The target is a glycosyltransferase subfamily 4-like N-terminal domain-containing protein from Bacteroides xylanisolvens.

Target sequence: MNILFLMKYYSLGGVEMVTNVLASRFLDNGCRVSIVSFIEPSNEILCRKDSRIIYYLLSGFNTSKKNIDQLRNILIEEKIDIVINQWGLPYVPIYVLKKASKGLSLKNIFSSS

Starting minibinder: SERRRVIRFARLLLREVRREAEEIRDRPRLPRSALRYARAALALVRAALPEIAADPDDPDGREIVREYRRAEREVERIERRAQ

Modelled complex:
């Protein structure tokens, strides 16, 4: 199973640390895990992440064609089955994912709080 | 099918929640990070429940709903112990 976490930020925070633990547990169970963020990550979280996680940076927090194309290429290259969206996500990730995943066989899970 | 994929995903998460709950239930002090992890995993399963339960005749879907409820009650029980 190929899992992608779609995040606004990837820095040292409670949500990011939990995501790293979830990702490591999925990896231990034979999954593949990608993390994608819209905003540039902190150096500290990149040093702390499980080295098996594949990380990608998009081009800012917006609904640009560049972001849509970048995310679509990742979804296809990594053969993503499931996308996990962050809690309380604003419309930008929802819109970008909807456009990027058009015609793809994957499931989007929104975790709201 | 996409529902089959979501069921596999939920089953994996519930296994992780059970492992965490078993590890922490007998600890003298509630490990805050382990509880946060278990709650995050349960929240993902809860978000997936509408699709998992969409076919009431699917025994795999029914099993996930039952396991979710059991895991949620166990984590709640652990939390109350710390209060």
């Amino acid at each position: 199973m190929n899992i992608l976490f779609l995040m606004k930020y990837y820095s040292l925070g409670g949500v990011e640390m939990v995501t790293n633990v979830l990702a490591s547990r999925f990896l231990d169970n034979g999954c593949r895990v990608s993390i994608v963020s819209f905003i540039e990550p902190s150096n500290e979280i990149l040093c702390r992440k499980d080295s098996r996680i594949i990380y990608y940076l998009l081009s800012g927090f917006n609904t640009s064609k560049k972001n849509i194309d970048q995310l679509r290429n990742i979804l296809i290259e990594e053969k993503i089955d499931i996308v996990i969206n962050q809690w309380g996500l604003p419309y930008v990730p929802i819109y970008v994912l909807k456009k990027a995943s058009k015609g793809l066989s994957l499931k989007n899970i929104f975790s709201s709080s | 099918s996409e529902r089959r994929r979501v069921i596999r995903f939920a089953r994996l998460l519930l296994r992780e929640v059970r492992r965490e709950a078993e590890e922490i239930r007998d600890r003298p002090r509630l490990p805050r990070s382990a509880l946060r992890y278990a709650r995050a995993a349960l929240a993902l399963v809860r978000a997936a429940l509408p699709e998992i339960a969409a076919d009431p005749d699917d025994p795999d879907g029914r099993e996930i709903v039952r396991e979710y409820r059991r895991a949620e009650r166990e984590v709640e029980r652990i939390e109350r112990r710390a209060q």

All structures and binding outcomes here are computed predictions, not measurements.

## Design 1

Problem: What do the binder replacements E2→L/A47→F/E51→L do to the starting design?

Solution: Computed binding goes down. No reliable pose emerges, so the new contacts are unknown. E2 in helix 1 and A47 in helix 2 only graze the target, but E51 forms a salt bridge with target K107 that leucine cannot make. The start remains the running best.

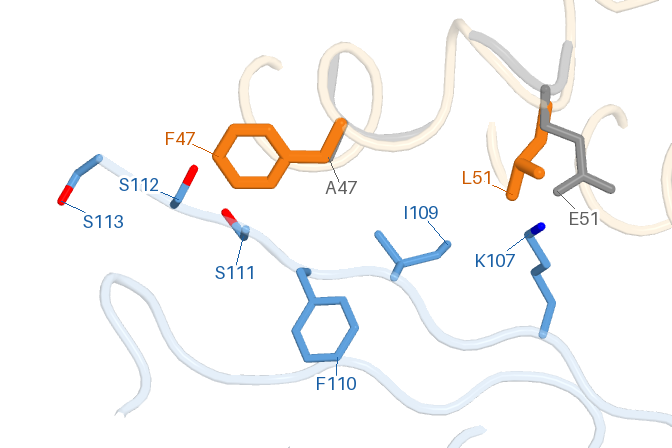
A47→F/E51→L overlaid on the earlier pose near target K107, I109 and F110, with old side chains gray, new ones orange and target residues blue. These views use one predicted model apiece and draw its polar contacts as dashes; some don't hold up in repeat predictions, and the text doesn't count them.

## Design 2

Problem: How does A40→N/E51→Q in helix 2 fare?

Solution: The pair is predicted to weaken binding, and the binder's placement becomes uncertain. Asparagine brings a polar group where A40 rests against target W87, while glutamine removes the charge facing target K107. Either could be responsible.

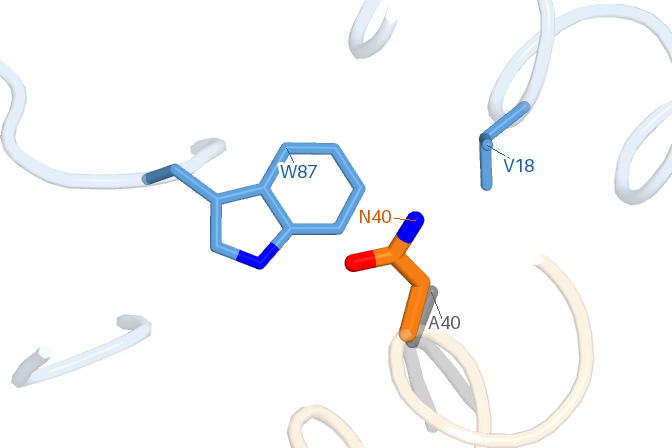
A40→N beside target V18 and W87.

## Design 3

Problem: What follows from V6→Q/R15→H in helix 1?

Solution: The modelled interface deteriorates sharply, leaving no dependable pose. In the running best, V6 lies against target K107 and R15 hydrogen-bonds to target N29. Glutamine may suit the first contact poorly, and histidine may be too short for the second.

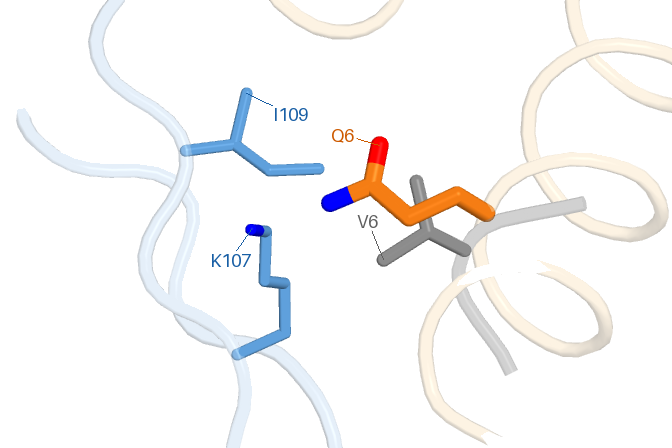
V6→Q near target K107 and I109.

## Design 4

Problem: What happens with glutamine in each helix, R5→Q/L44→Q?

Solution: Computed binding falls. Q5 still touches target D81 but loses the salt bridge, along with the hydrogen bond to the backbone of target S105. Q44 sets a polar amide against hydrophobic target I84. Binder E2 gains hydrogen bonds, but the links from binder E16 to target N29 and from binder E20 and Y37 to target R25 disappear.

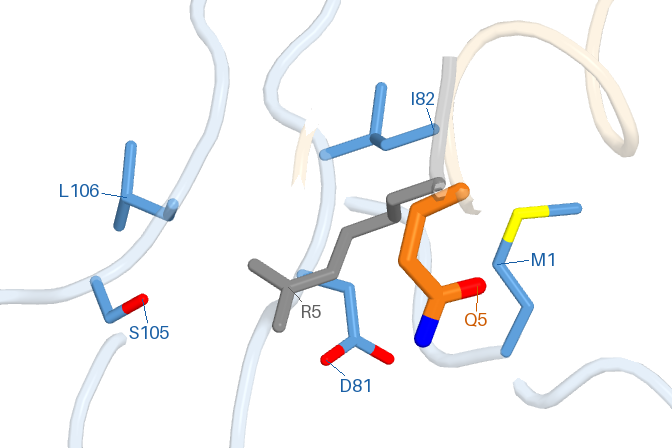
R5→Q near target D81 and S105.

## Design 5

Problem: How does R15→K/Y37→F/A43→V compare with the running best?

Solution: It is predicted to impair binding severely, and no trustworthy pose is found. R15's hydrogen bond to target N29 is at stake, as is Y37's packing against target V21, L22 and R25. Valine adds bulk where A43 skims target S111. These effects cannot be separated here.

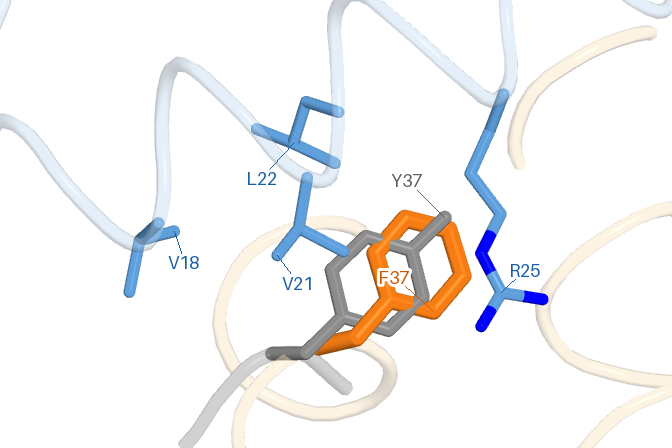
Y37→F with target V18, V21, L22 and R25.

## Design 6

Problem: What is the effect of R5→F/V6→A/A48→Q?

Solution: The modelled interface deteriorates. F5 trades the salt bridge with target D81 for contact with target M1, which binder R8 no longer touches. The smaller A6 hardly reaches target K107. Q48 meets target K107 and I109, but binder E51 stops packing against K107, so the new contacts seem to displace existing ones.

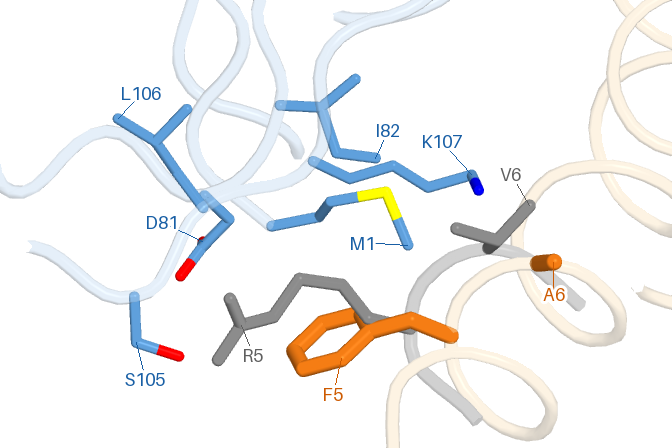
R5→F/V6→A near target M1, D81 and K107.

## Design 7

Problem: Where does R5→K/L12→I/A43→G lead?

Solution: Computed binding goes up substantially. K5 keeps the salt bridge to target D81, though not the hydrogen bond to target S105. I12 covers target F26 and N29 as leucine did, and G43 makes no lasting contact. The contacts do not explain the gain, and no single replacement can be credited. All three enter the new running best.

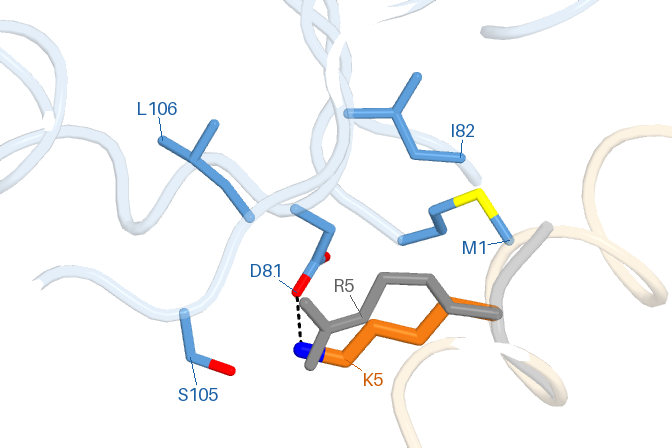
R5→K near target D81 and S105.

## Design 8

Problem: What does F9→S/R15→G/E20→Q do in helix 1?

Solution: It is predicted to weaken binding greatly. F9 nestles among target M1, I3, F26, I82, I84 and I109, whereas the small, polar serine reaches only F26. G15 loses the hydrogen bond to target N29, and Q20 the salt bridge to target R25. Vacating the hydrophobic patch is probably a major cost, though it is not tested alone.

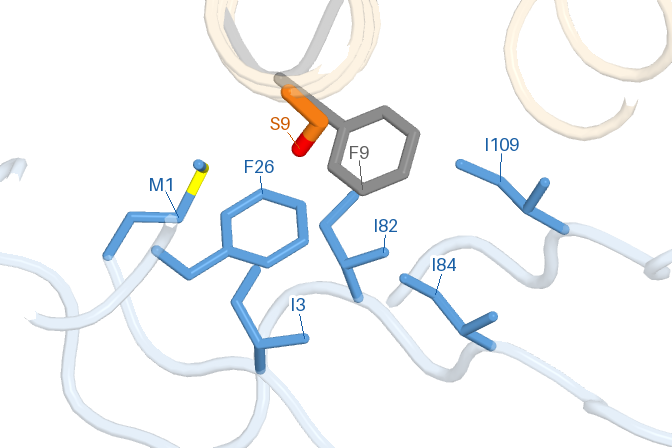
F9→S among target M1, I3, F26, I82, I84 and I109.

## Design 9

Problem: How does the binder respond to I12→R/L13→I/A47→I?

Solution: Computed binding drops steeply, with no convincing pose. Binder I12 and L13 both lie against target F26. A charge at position 12 or altered branching at 13 could disturb that packing, and isoleucine at 47 might crowd target I109 and F110.

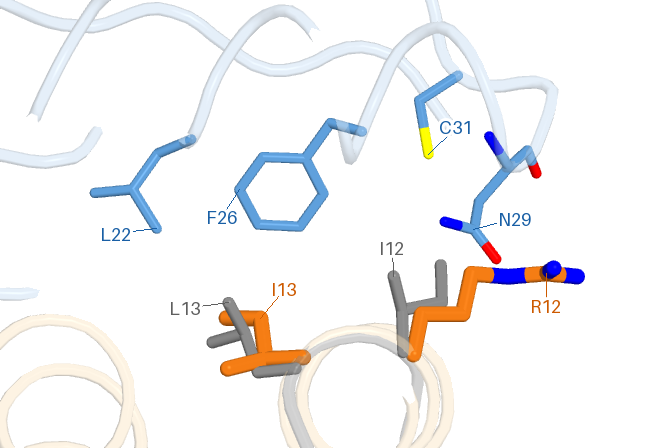
I12→R/L13→I overlaid on the earlier pose near target F26 and N29.

## Design 10

Problem: What comes of L13→M/E16→R?

Solution: The modelled interface deteriorates markedly, and the pose is unresolved. Binder E16 forms a salt bridge with target R25 and a hydrogen bond with target N29. Arginine would turn the attraction to R25 into repulsion, although methionine's fit against target F26 may also matter.

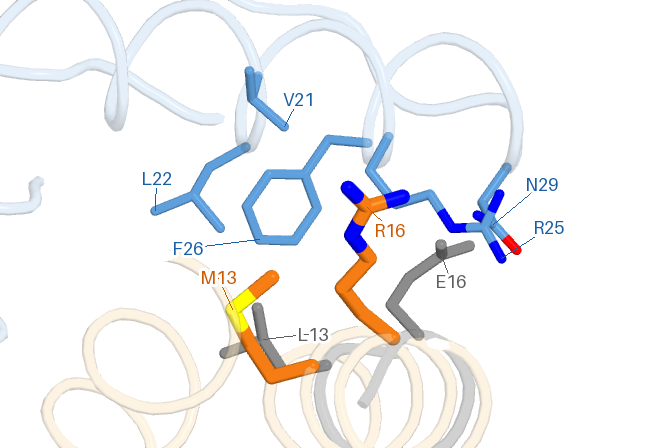
L13→M/E16→R near target R25, F26 and N29.

## Design 11

Problem: What happens with K5→R/E16→R?

Solution: This pair is predicted to impair binding heavily, again without a reliable pose. R5 restores the starting residue, which can pair with target D81. Since E16→R is shared with design 10, a positive charge facing target R25 is the likelier cause.

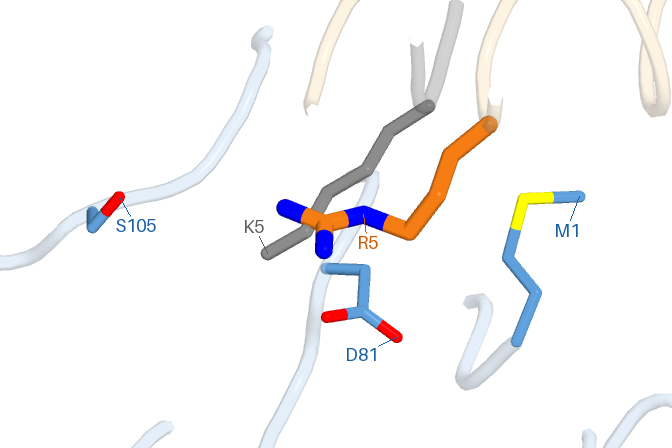
K5→R near target M1, D81 and S105.

## Design 12

Problem: How does I12→M/R15→K/E16→D perform?

Solution: Computed binding goes down. M12 keeps target F26 and N29 and also reaches target C31. D16 preserves the salt bridge to target R25 but no longer packs against it, and neither D16 nor K15 hydrogen-bonds to N29. This suggests that reach and shape matter as well as charge.

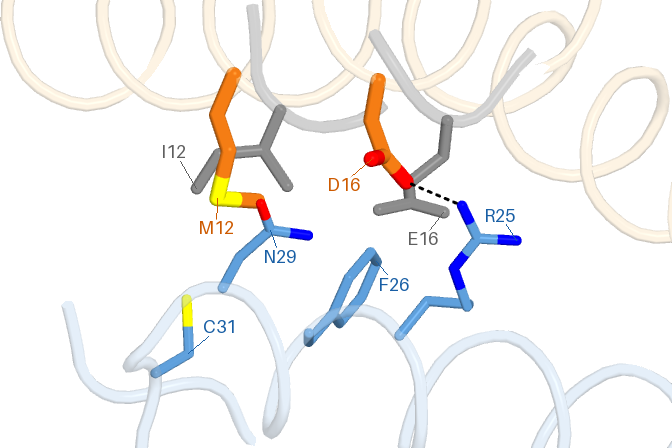
I12→M/E16→D near target R25, F26, N29 and C31.

## Design 13

Problem: What results from R8→K/E20→R/A41→I?

Solution: The set is predicted to weaken binding. I41 gains contact with target L22, but K8 only brushes target M1, and R20 gives up the salt bridge to target R25. Binder R19 now sits near R25, a potentially repulsive pairing, and binder E16 loses its hydrogen bond to target N29.

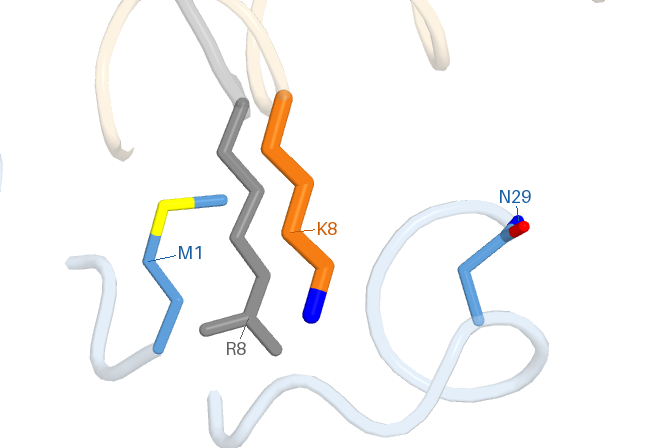
R8→K near target M1 and N29.

## Design 14

Problem: What does I12→E/E20→Q/Y37→L change?

Solution: The modelled interface deteriorates considerably. E12 still contacts target F26 and N29, but places a charge against an aromatic ring. Q20 cannot form the salt bridge to target R25, and L37 keeps target V21 and L22 while losing R25. Binder R15 and E16 both lose their hydrogen bonds to N29, so the damage appears widespread.

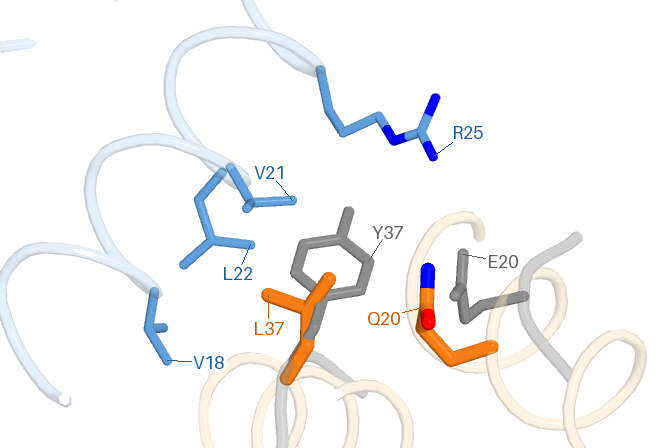
E20→Q/Y37→L near target V21, L22 and R25.

## Design 15

Problem: How does E2→R/Y37→F fare?

Solution: It is predicted to strengthen binding. R2 lies against target K107 despite their like charges, where E2 only grazed target S105 and L106. F37 retains tyrosine's contacts with target V21, L22 and R25, suggesting that the hydroxyl is dispensable. Y37→F also appears in design 5, so its individual effect is unclear. Both replacements join the running best.

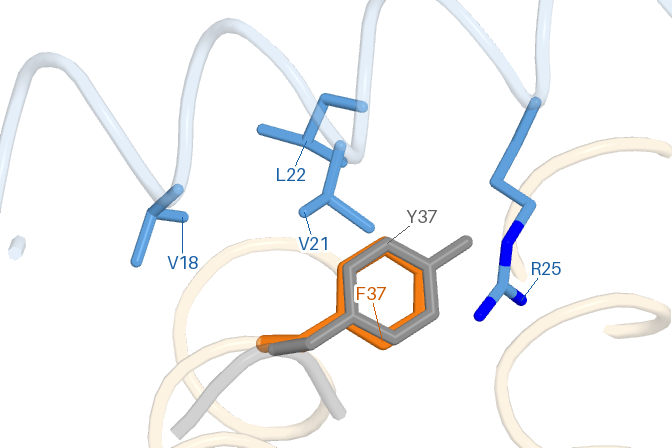
Y37→F beside target V18, V21, L22 and R25.

## Design 16

Problem: What is the effect of R8→M/F37→L/A48→L?

Solution: Computed binding declines. M8 maintains contact with target M1. L37 gains target V18 but, as in design 14, loses target R25. L48 reaches target K107 and I109 while binder E51 stops packing against K107, echoing design 6. Binder E16's hydrogen bond to target N29 also goes.

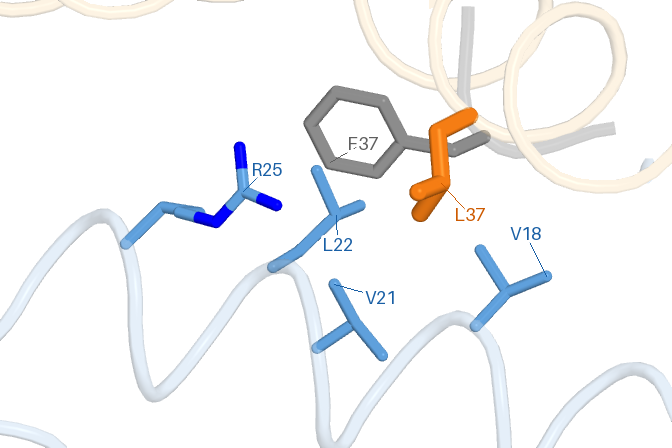
F37→L with target V18, V21, L22 and R25.

## Design 17

Problem: What follows from I12→L/F37→W/L44→W?

Solution: These replacements are predicted to impair binding severely. L12 keeps target F26 and N29, and W37 exchanges target V21 for V18. W44 extends from target I84 to target F5, L22, Q86 and I109. The wider contact does not explain the loss; the tryptophans may be too bulky, or reversing L12→I may undo part of design 7's gain.

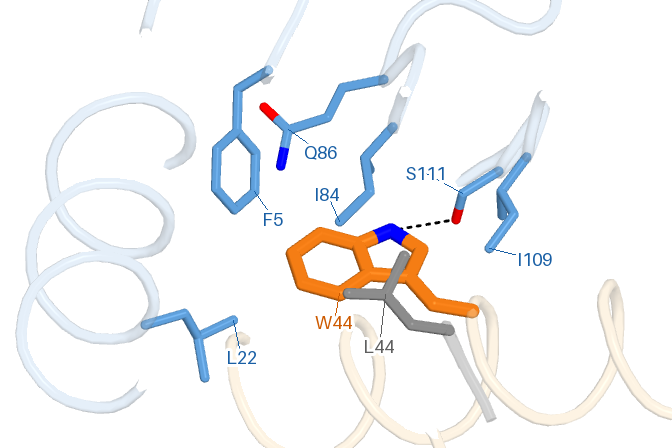
L44→W among target F5, L22, I84, Q86 and I109.

## What the predictions favor

The best overall is design 15, which carries E2→R/R5→K/L12→I/Y37→F/A43→G. It has a confidently modelled interface and is predicted to bind far better than the start.

Final sequence: SRRRKVIRFARILLREVRREAEEIRDRPRLPRSALRFARAALGLVRAALPEIAADPDDPDGREIVREYRRAEREVERIERRAQ

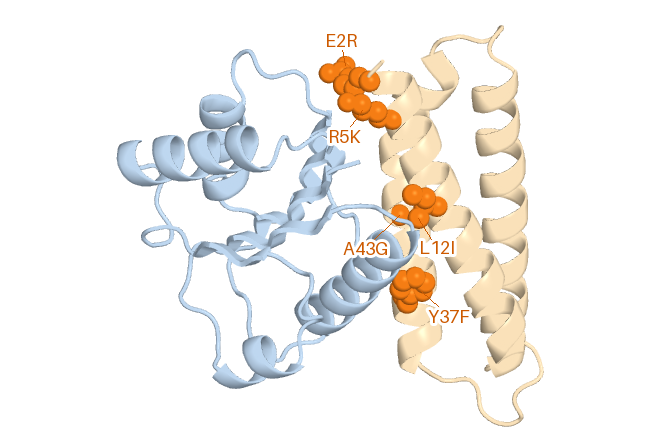
The final complex, with the target pale blue, the binder pale orange and side chains that differ from the start as orange spheres.

The predictions favor a hydrophobic center. Binder F9 fills the patch around target I3, F26, I82, I84 and I109, supported by I12 and L13 on target F26 and L44 on target I84. A phenyl ring at binder position 37 spans target V21, L22 and R25.

Around this center, they favor complementary charges: binder K5 opposite target D81, binder E16 and E20 opposite target R25, and binder E51 opposite target K107. Binder R15 and E16 supply hydrogen bonds to target N29, while binder R2 and V6 rest against target K107.

They disfavor positive charge at binder positions 16 and 20, polar or charged residues at 9, 12 and 44, and extra bulk at 47 and 48 or tryptophan at 37 and 44. Because every design combines replacements, these preferences are inferences rather than isolated effects.